The target is restriction endonuclease subunit S from Mycoplasmopsis felis, or possibly one domain of it.

Target sequence: MLFHKNRRYKNKYISHTKAKISELGLKNSSAWIIPKNNILFSNGATIGNVSINKVDLSTKQGIVGMIIKKKFNLEFIYYLLKSQTFQSKVAEKITVSTIPTVAIFNLKKIELFLTTKSIEQQKIGDFFSKIDNIINLHQSKLNKLKQIKEALLQKMFV

Starting minibinder sequence: SDDTEGMTPEQKKALKDLIKLLKKYADDMEEDAAKGTEEGAKKVREKQKKAENDPEIQKAMDILMS

All structures and outcomes described here are computed predictions, and none has been checked by experiment.

Comparing M7I+E30L with the starting sequence, the predicted binding advantage lies heavily with the parent. In the binder, loop residue Met7 rests against target His138 and Leu142, and Glu30 of helix 1 lies against target Lys155. The variant cannot be placed reliably, so the cost may come from a stiffer, branched side chain at position 7, the lost negative charge beside the lysine, or both.

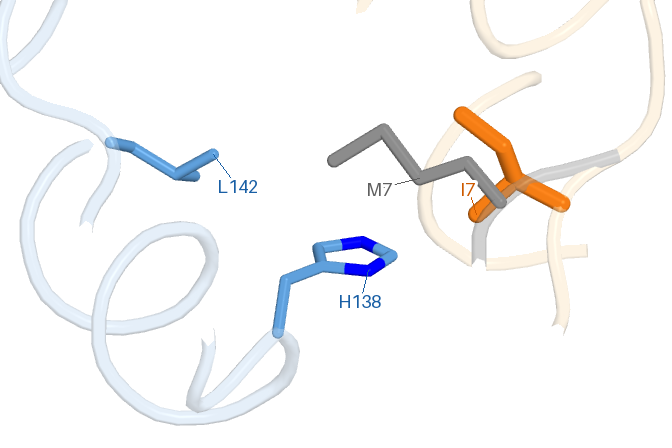
M7I overlaid on the parent pose near target His138 and Leu142, with the old side chain gray, the new one orange and target residues blue. Dashes in these pictures mark polar contacts in a single prediction; the discussion ignores those that don't recur across predictions.

Against the parent sequence, I19T+L22F+E30Q likely loses on binding by a wide margin. All three mutations fall in helix 1, where Ile19 meets target Lys144 and Leu22 sits among target Phe127, Ile148 and Leu152. No dependable complex emerges. A ring may fit the leucine's site poorly, although the other mutations could also be responsible.

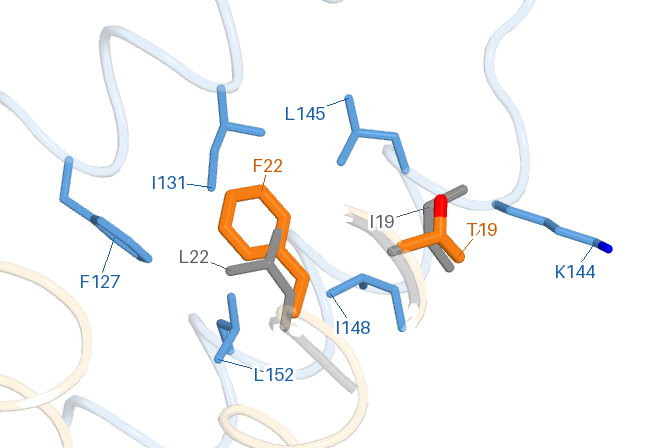
L22F and I19T overlaid on the parent pose, with target Phe127, Lys144, Ile148 and Leu152.

With Q11K+Q48F introduced, predicted affinity rises, and this variant becomes the parent sequence. Binder position 11 only grazes target His138 with either side chain. In helix 2, Phe48 keeps the glutamine's contacts with target Ile124 and Met156 and adds Phe127 and Phe128. An aromatic ring replacing a polar group in this hydrophobic patch is the likelier source of the gain, although it is not tested alone.

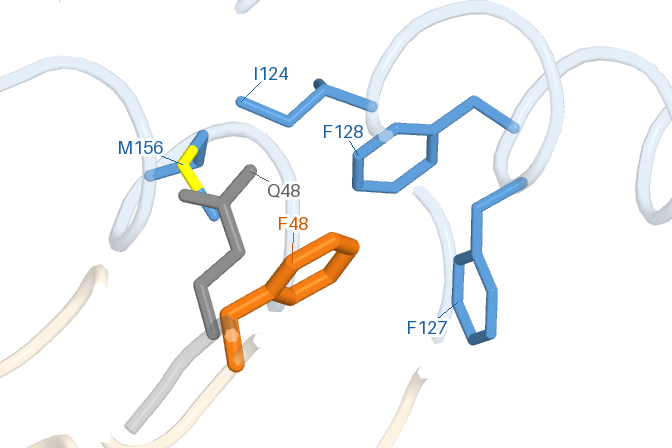
Q48F with target Ile124, Phe127, Phe128 and Met156.

A33L+K43F+M65F in the binder is predicted to weaken binding greatly. Leu33 reaches target Val158 as well as Lys155, and Phe65 in helix 3 extends from target Ile134 to Lys130 and Asn133. Position 43 stays off the interface. Binder Val44 and Ile57 lose target Met156 and Phe127, respectively, which suggests that added bulk at the edges may disturb central packing.

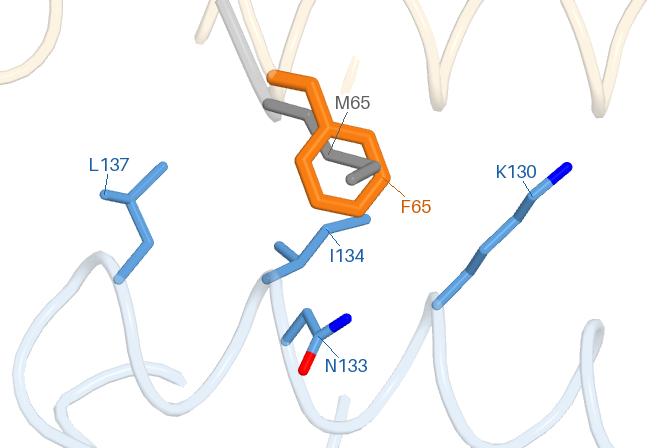
M65F with target Lys130, Asn133, Ile134 and Leu137.

I19F+E38D+A51G is computed to be strongly unfavorable for binding, and its placement is uncertain. Binder Ile19 lies along target Lys144 and Leu145, while Glu38 and Ala51 only brush the target, near Phe113 and Phe127 respectively. A ring at position 19 may crowd the interface, and glycine may destabilize helix 2.

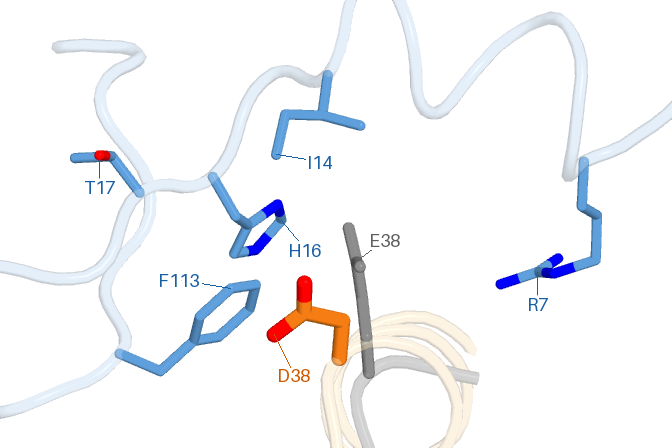
E38D with target Ile14, His16, Thr17 and Phe113.

The A26Y+E46Y variant loses much of its predicted affinity. Binder Ala26 in helix 1 sits against target Leu152 and Lys155, whereas Glu46 has no lasting target contact. The model settles on no clear arrangement, plausibly because tyrosine needs more room than the alanine's site offers.

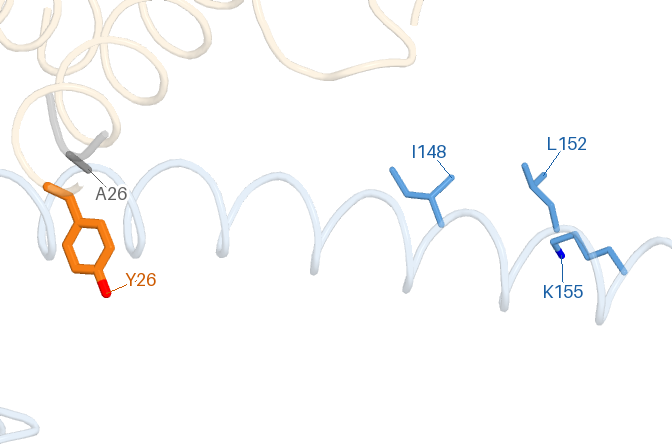
A26Y with target Ile148, Leu152 and Lys155.

Between T37V+L64V and the parent sequence, modelled binding strongly favors the parent. Binder Thr37, in a loop, only skims target Phe113. Leu64 in helix 3 touches target Ile134 and forms a backbone hydrogen bond with His138. The variant has no trustworthy placement; valine is shorter and less suited to a helix than leucine, which may loosen this end of the interface.

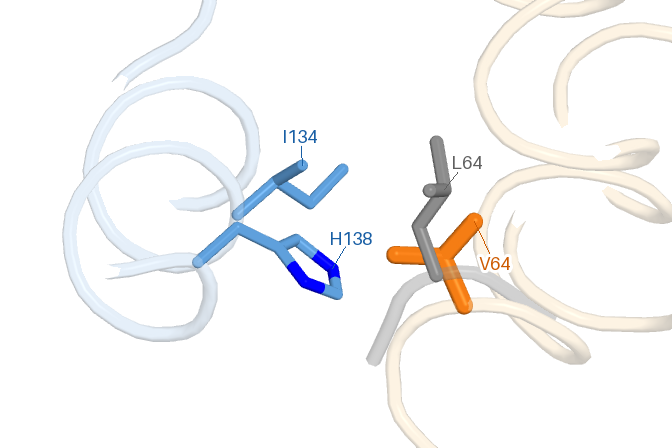
L64V with target Ile134 and His138.

K23F+A26F likely falls far behind the parent sequence on binding. It places two rings on the face of helix 1 where Lys23 meets target Ile148 and Ala26 meets target Leu152 and Lys155. The complex is again poorly defined, suggesting that a hydrophobic partner is not enough when space is limited.

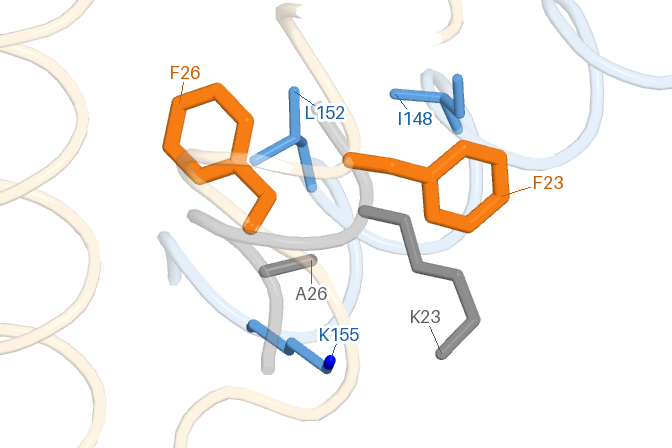
A26F and K23F with target Ile148, Leu152 and Lys155.

When F48W+M61F is introduced, computed affinity increases, and both mutations enter the parent sequence. Trp48 retains the phenylalanine's partners and also reaches target Leu152. In helix 3, Phe61 covers target Phe127, Lys130, Ile131 and Ile134, as methionine did. Fuller hydrophobic packing by either ring may outweigh the loss of hydrogen bonds from binder Asp3 to the backbone of target Asn143 and Lys144.

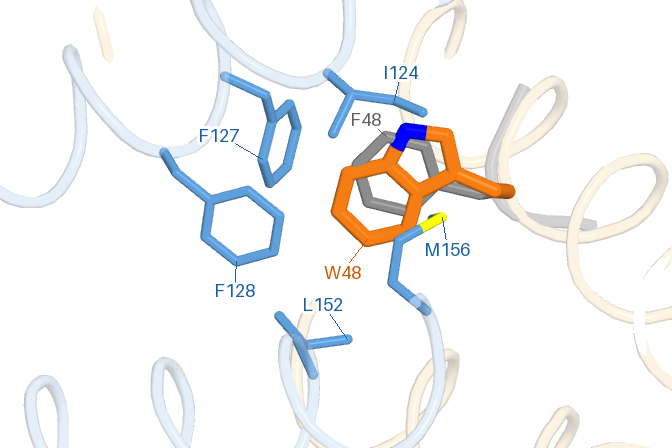
F48W with target Ile124, Phe127, Phe128, Leu152 and Met156.

I19W+A33E+G36I is expected to weaken binding sharply, and it yields no credible bound structure. Binder Ile19 contacts target Lys144 and Leu145, Ala33 contacts target Lys155, and Gly36 lies lightly by target Phe113 and Val158. Tryptophan may be too large, or the loop may need glycine's flexibility. Any attraction between Glu33 and the lysine appears insufficient to compensate.

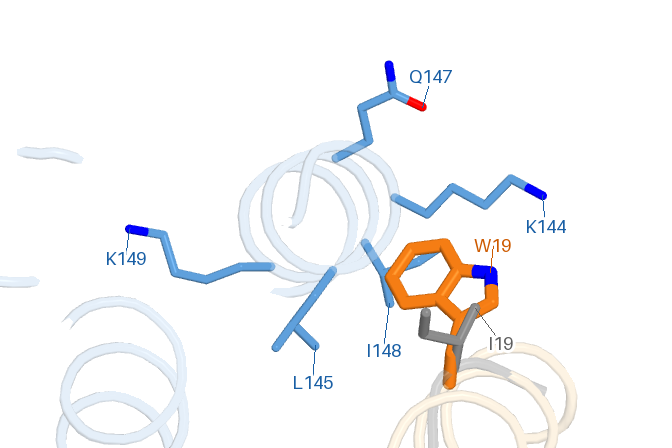
I19W overlaid on the parent pose, with target Lys144, Leu145 and Ile148.

A26D+M29E+E38S is highly unfavorable for predicted binding. Binder Ala26 and Met29 both touch target Lys155, and Glu38 rests on target Phe113. Acidic residues might seem to suit the lysine, but Asp26 would also face the nonpolar target Leu152, where burying a charge is costly. With the variant's position unresolved, this remains an inference.

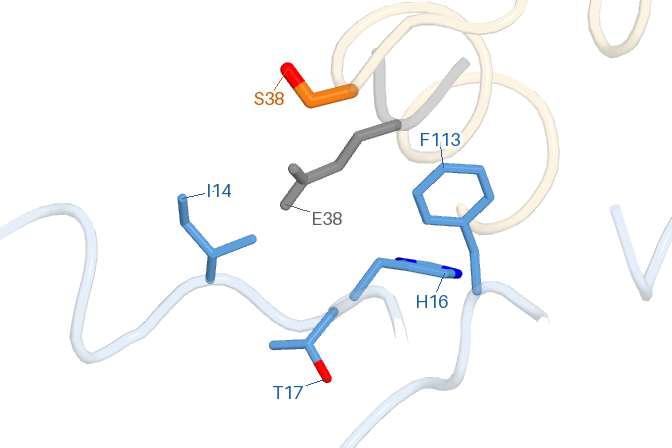
E38S overlaid on the parent pose, with target His16, Thr17 and Phe113.

The D2E+V44I variant is predicted to lose affinity. Near the binder's N terminus, Glu2 grazes target Lys141, where aspartate had no stable partner. In helix 2, Ile44 presses on target Lys155, whereas valine lightly touched both Lys155 and Met156. These small differences do not explain the loss.

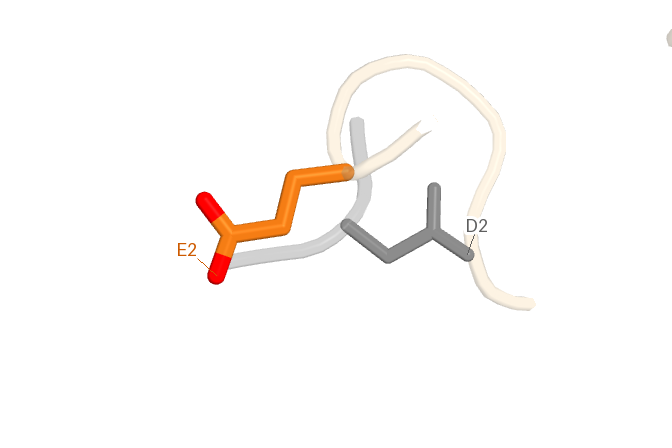
D2E, with no target residue close enough to be drawn.

For E38K+K49D+L64F versus the parent sequence, the parent holds a large predicted binding advantage. Binder Lys49 in helix 2 forms a salt bridge with target Glu120, though it also lies near the like charge of target Lys117. Aspartate would exchange that bridge for repulsion from Glu120. The contacts of binder Glu38 with target Phe113 and Leu64 with target Ile134 may suffer too, but no reliable structure separates these effects.

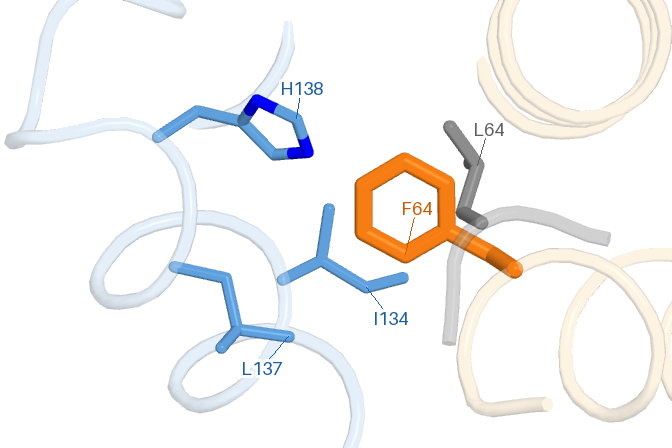
L64F with target Ile134, Leu137 and His138.

Against the parent sequence, I19Q+M29L+W48F likely wins on binding, and it is carried forward. Gln19 keeps target Lys144 and trades Leu145 for Ile148, while Leu29 preserves the contact with target Lys155. Phe48 gives up target Leu152, so tryptophan's extra reach appears dispensable. Elsewhere, binder Leu18, Leu22 and Ala51 gain target Leu145, Ile131 and Phe127, respectively. The helices may seat better overall, though no single mutation can be credited.

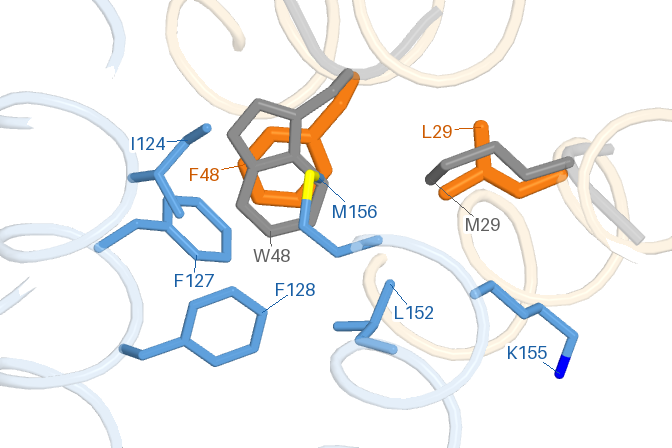
W48F and M29L with target Ile124, Phe127, Phe128, Lys155 and Met156.

In the model, M7K+A26F weakens binding substantially. Lys7 loses the methionine's contact with target His138, and Phe26 touches target Leu152 just as alanine did. The binder shifts, and its Asp2 loses target Leu142 and the hydrogen bonds to the backbone of Asn143 and Lys144. Crowding at position 26 would fit the earlier aromatic variants, although Lys7 may contribute.

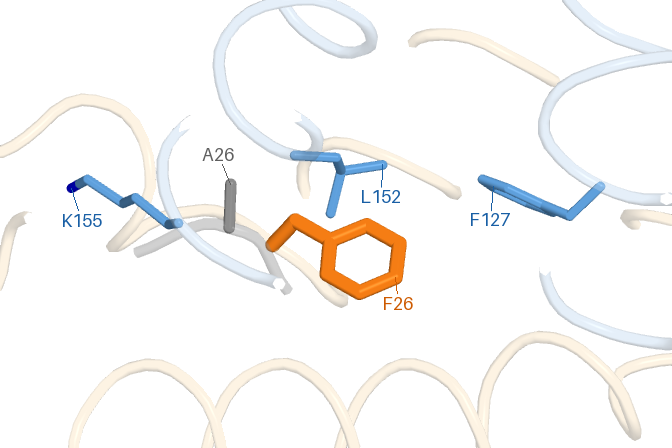
A26F with target Phe127, Leu152 and Lys155.

D3E+L22R+K49R is predicted to be very unfavorable for binding. The binder moves, and Arg22 leaves the leucine's site among target Phe127, Ile131, Ile148 and Leu152 to lie by Tyr79, Phe128, Ile131 and Ile135, forming a salt bridge with Asp132. Glu3 loses the backbone hydrogen bond to target Lys141, and Arg49 loses the bridge to target Glu120. The new ion pair seems a poor exchange for the original packing.

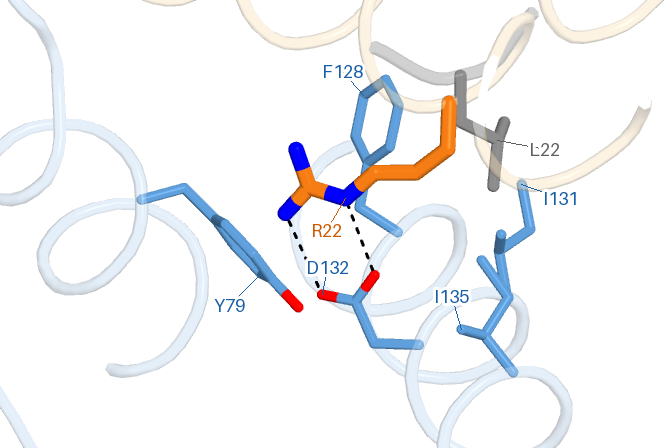
L22R with the parent binder overlaid on the new pose, showing target Tyr79, Phe128, Ile131, Asp132 and Ile135.

The L22K+G36V+L64F variant shows a steep drop in predicted affinity and no well-defined complex. Lysine brings a charge to the hydrophobic site of binder Leu22, valine constrains the loop near target Phe113 and Val158, and phenylalanine adds bulk against target Ile134. Each position has changed in earlier losing variants, so the cause may be shared.

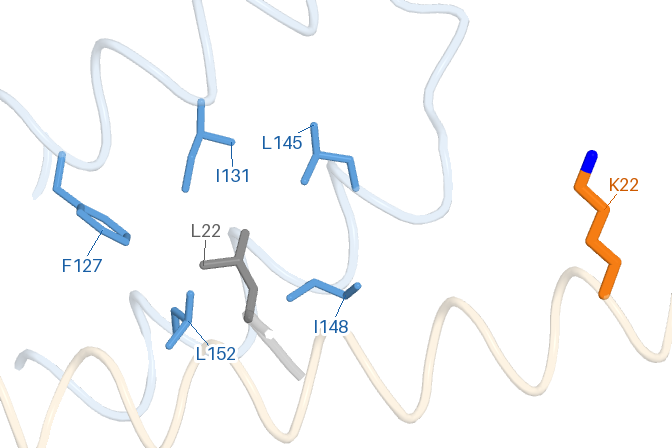
L22K overlaid on the parent pose, with target Phe127, Ile131, Ile148 and Leu152.

The best design is therefore the one obtained with I19Q+M29L+W48F. It differs from the start by Q11K+I19Q+M29L+Q48F+M61F, has a confidently modelled interface, and is predicted to bind far better.

Final sequence: SDDTEGMTPEKKKALKDLQKLLKKYADDLEEDAAKGTEEGAKKVREKFKKAENDPEIQKAFDILMS

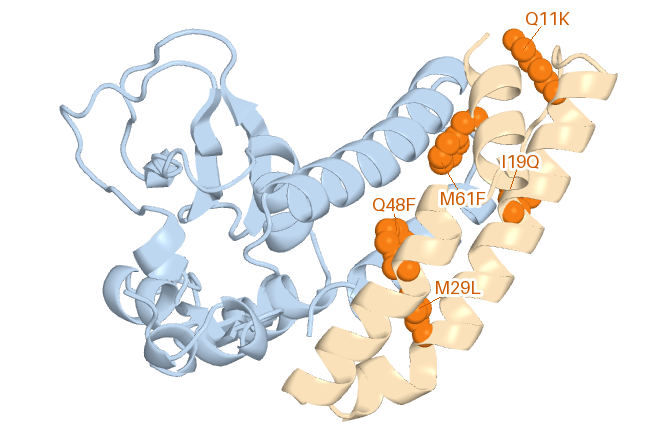
The final complex, with the target pale blue, the binder pale orange and side chains that differ from the start as orange spheres.

The predictions favor a binder that covers the target's hydrophobic helical surface around Phe127 with closely fitted side chains. This means an aromatic residue at binder position 48 against target Ile124, Phe128 and Met156, phenylalanine at 61 against target Ile131 and Ile134, and leucine at 22 against target Ile148 and Leu152. Around this core, they favor a small alanine at 26, leucine at 64 and methionine at 7, with glutamine at 19 and leucine at 29 accommodated beside target lysines. The polar contacts to preserve are the salt bridges from binder Arg45 and Lys49 to target Glu120 and the hydrogen bonds from binder Asp2 and Asp3 to the target backbone at Lys141, Asn143 and Lys144.

The predictions disfavor variants with rings at binder positions 19, 22, 26 or 64, charges at 22 or 26, or replacements for Gly36 or Glu38. Because every variant combines mutations, these preferences are inferred from patterns and are not isolated effects.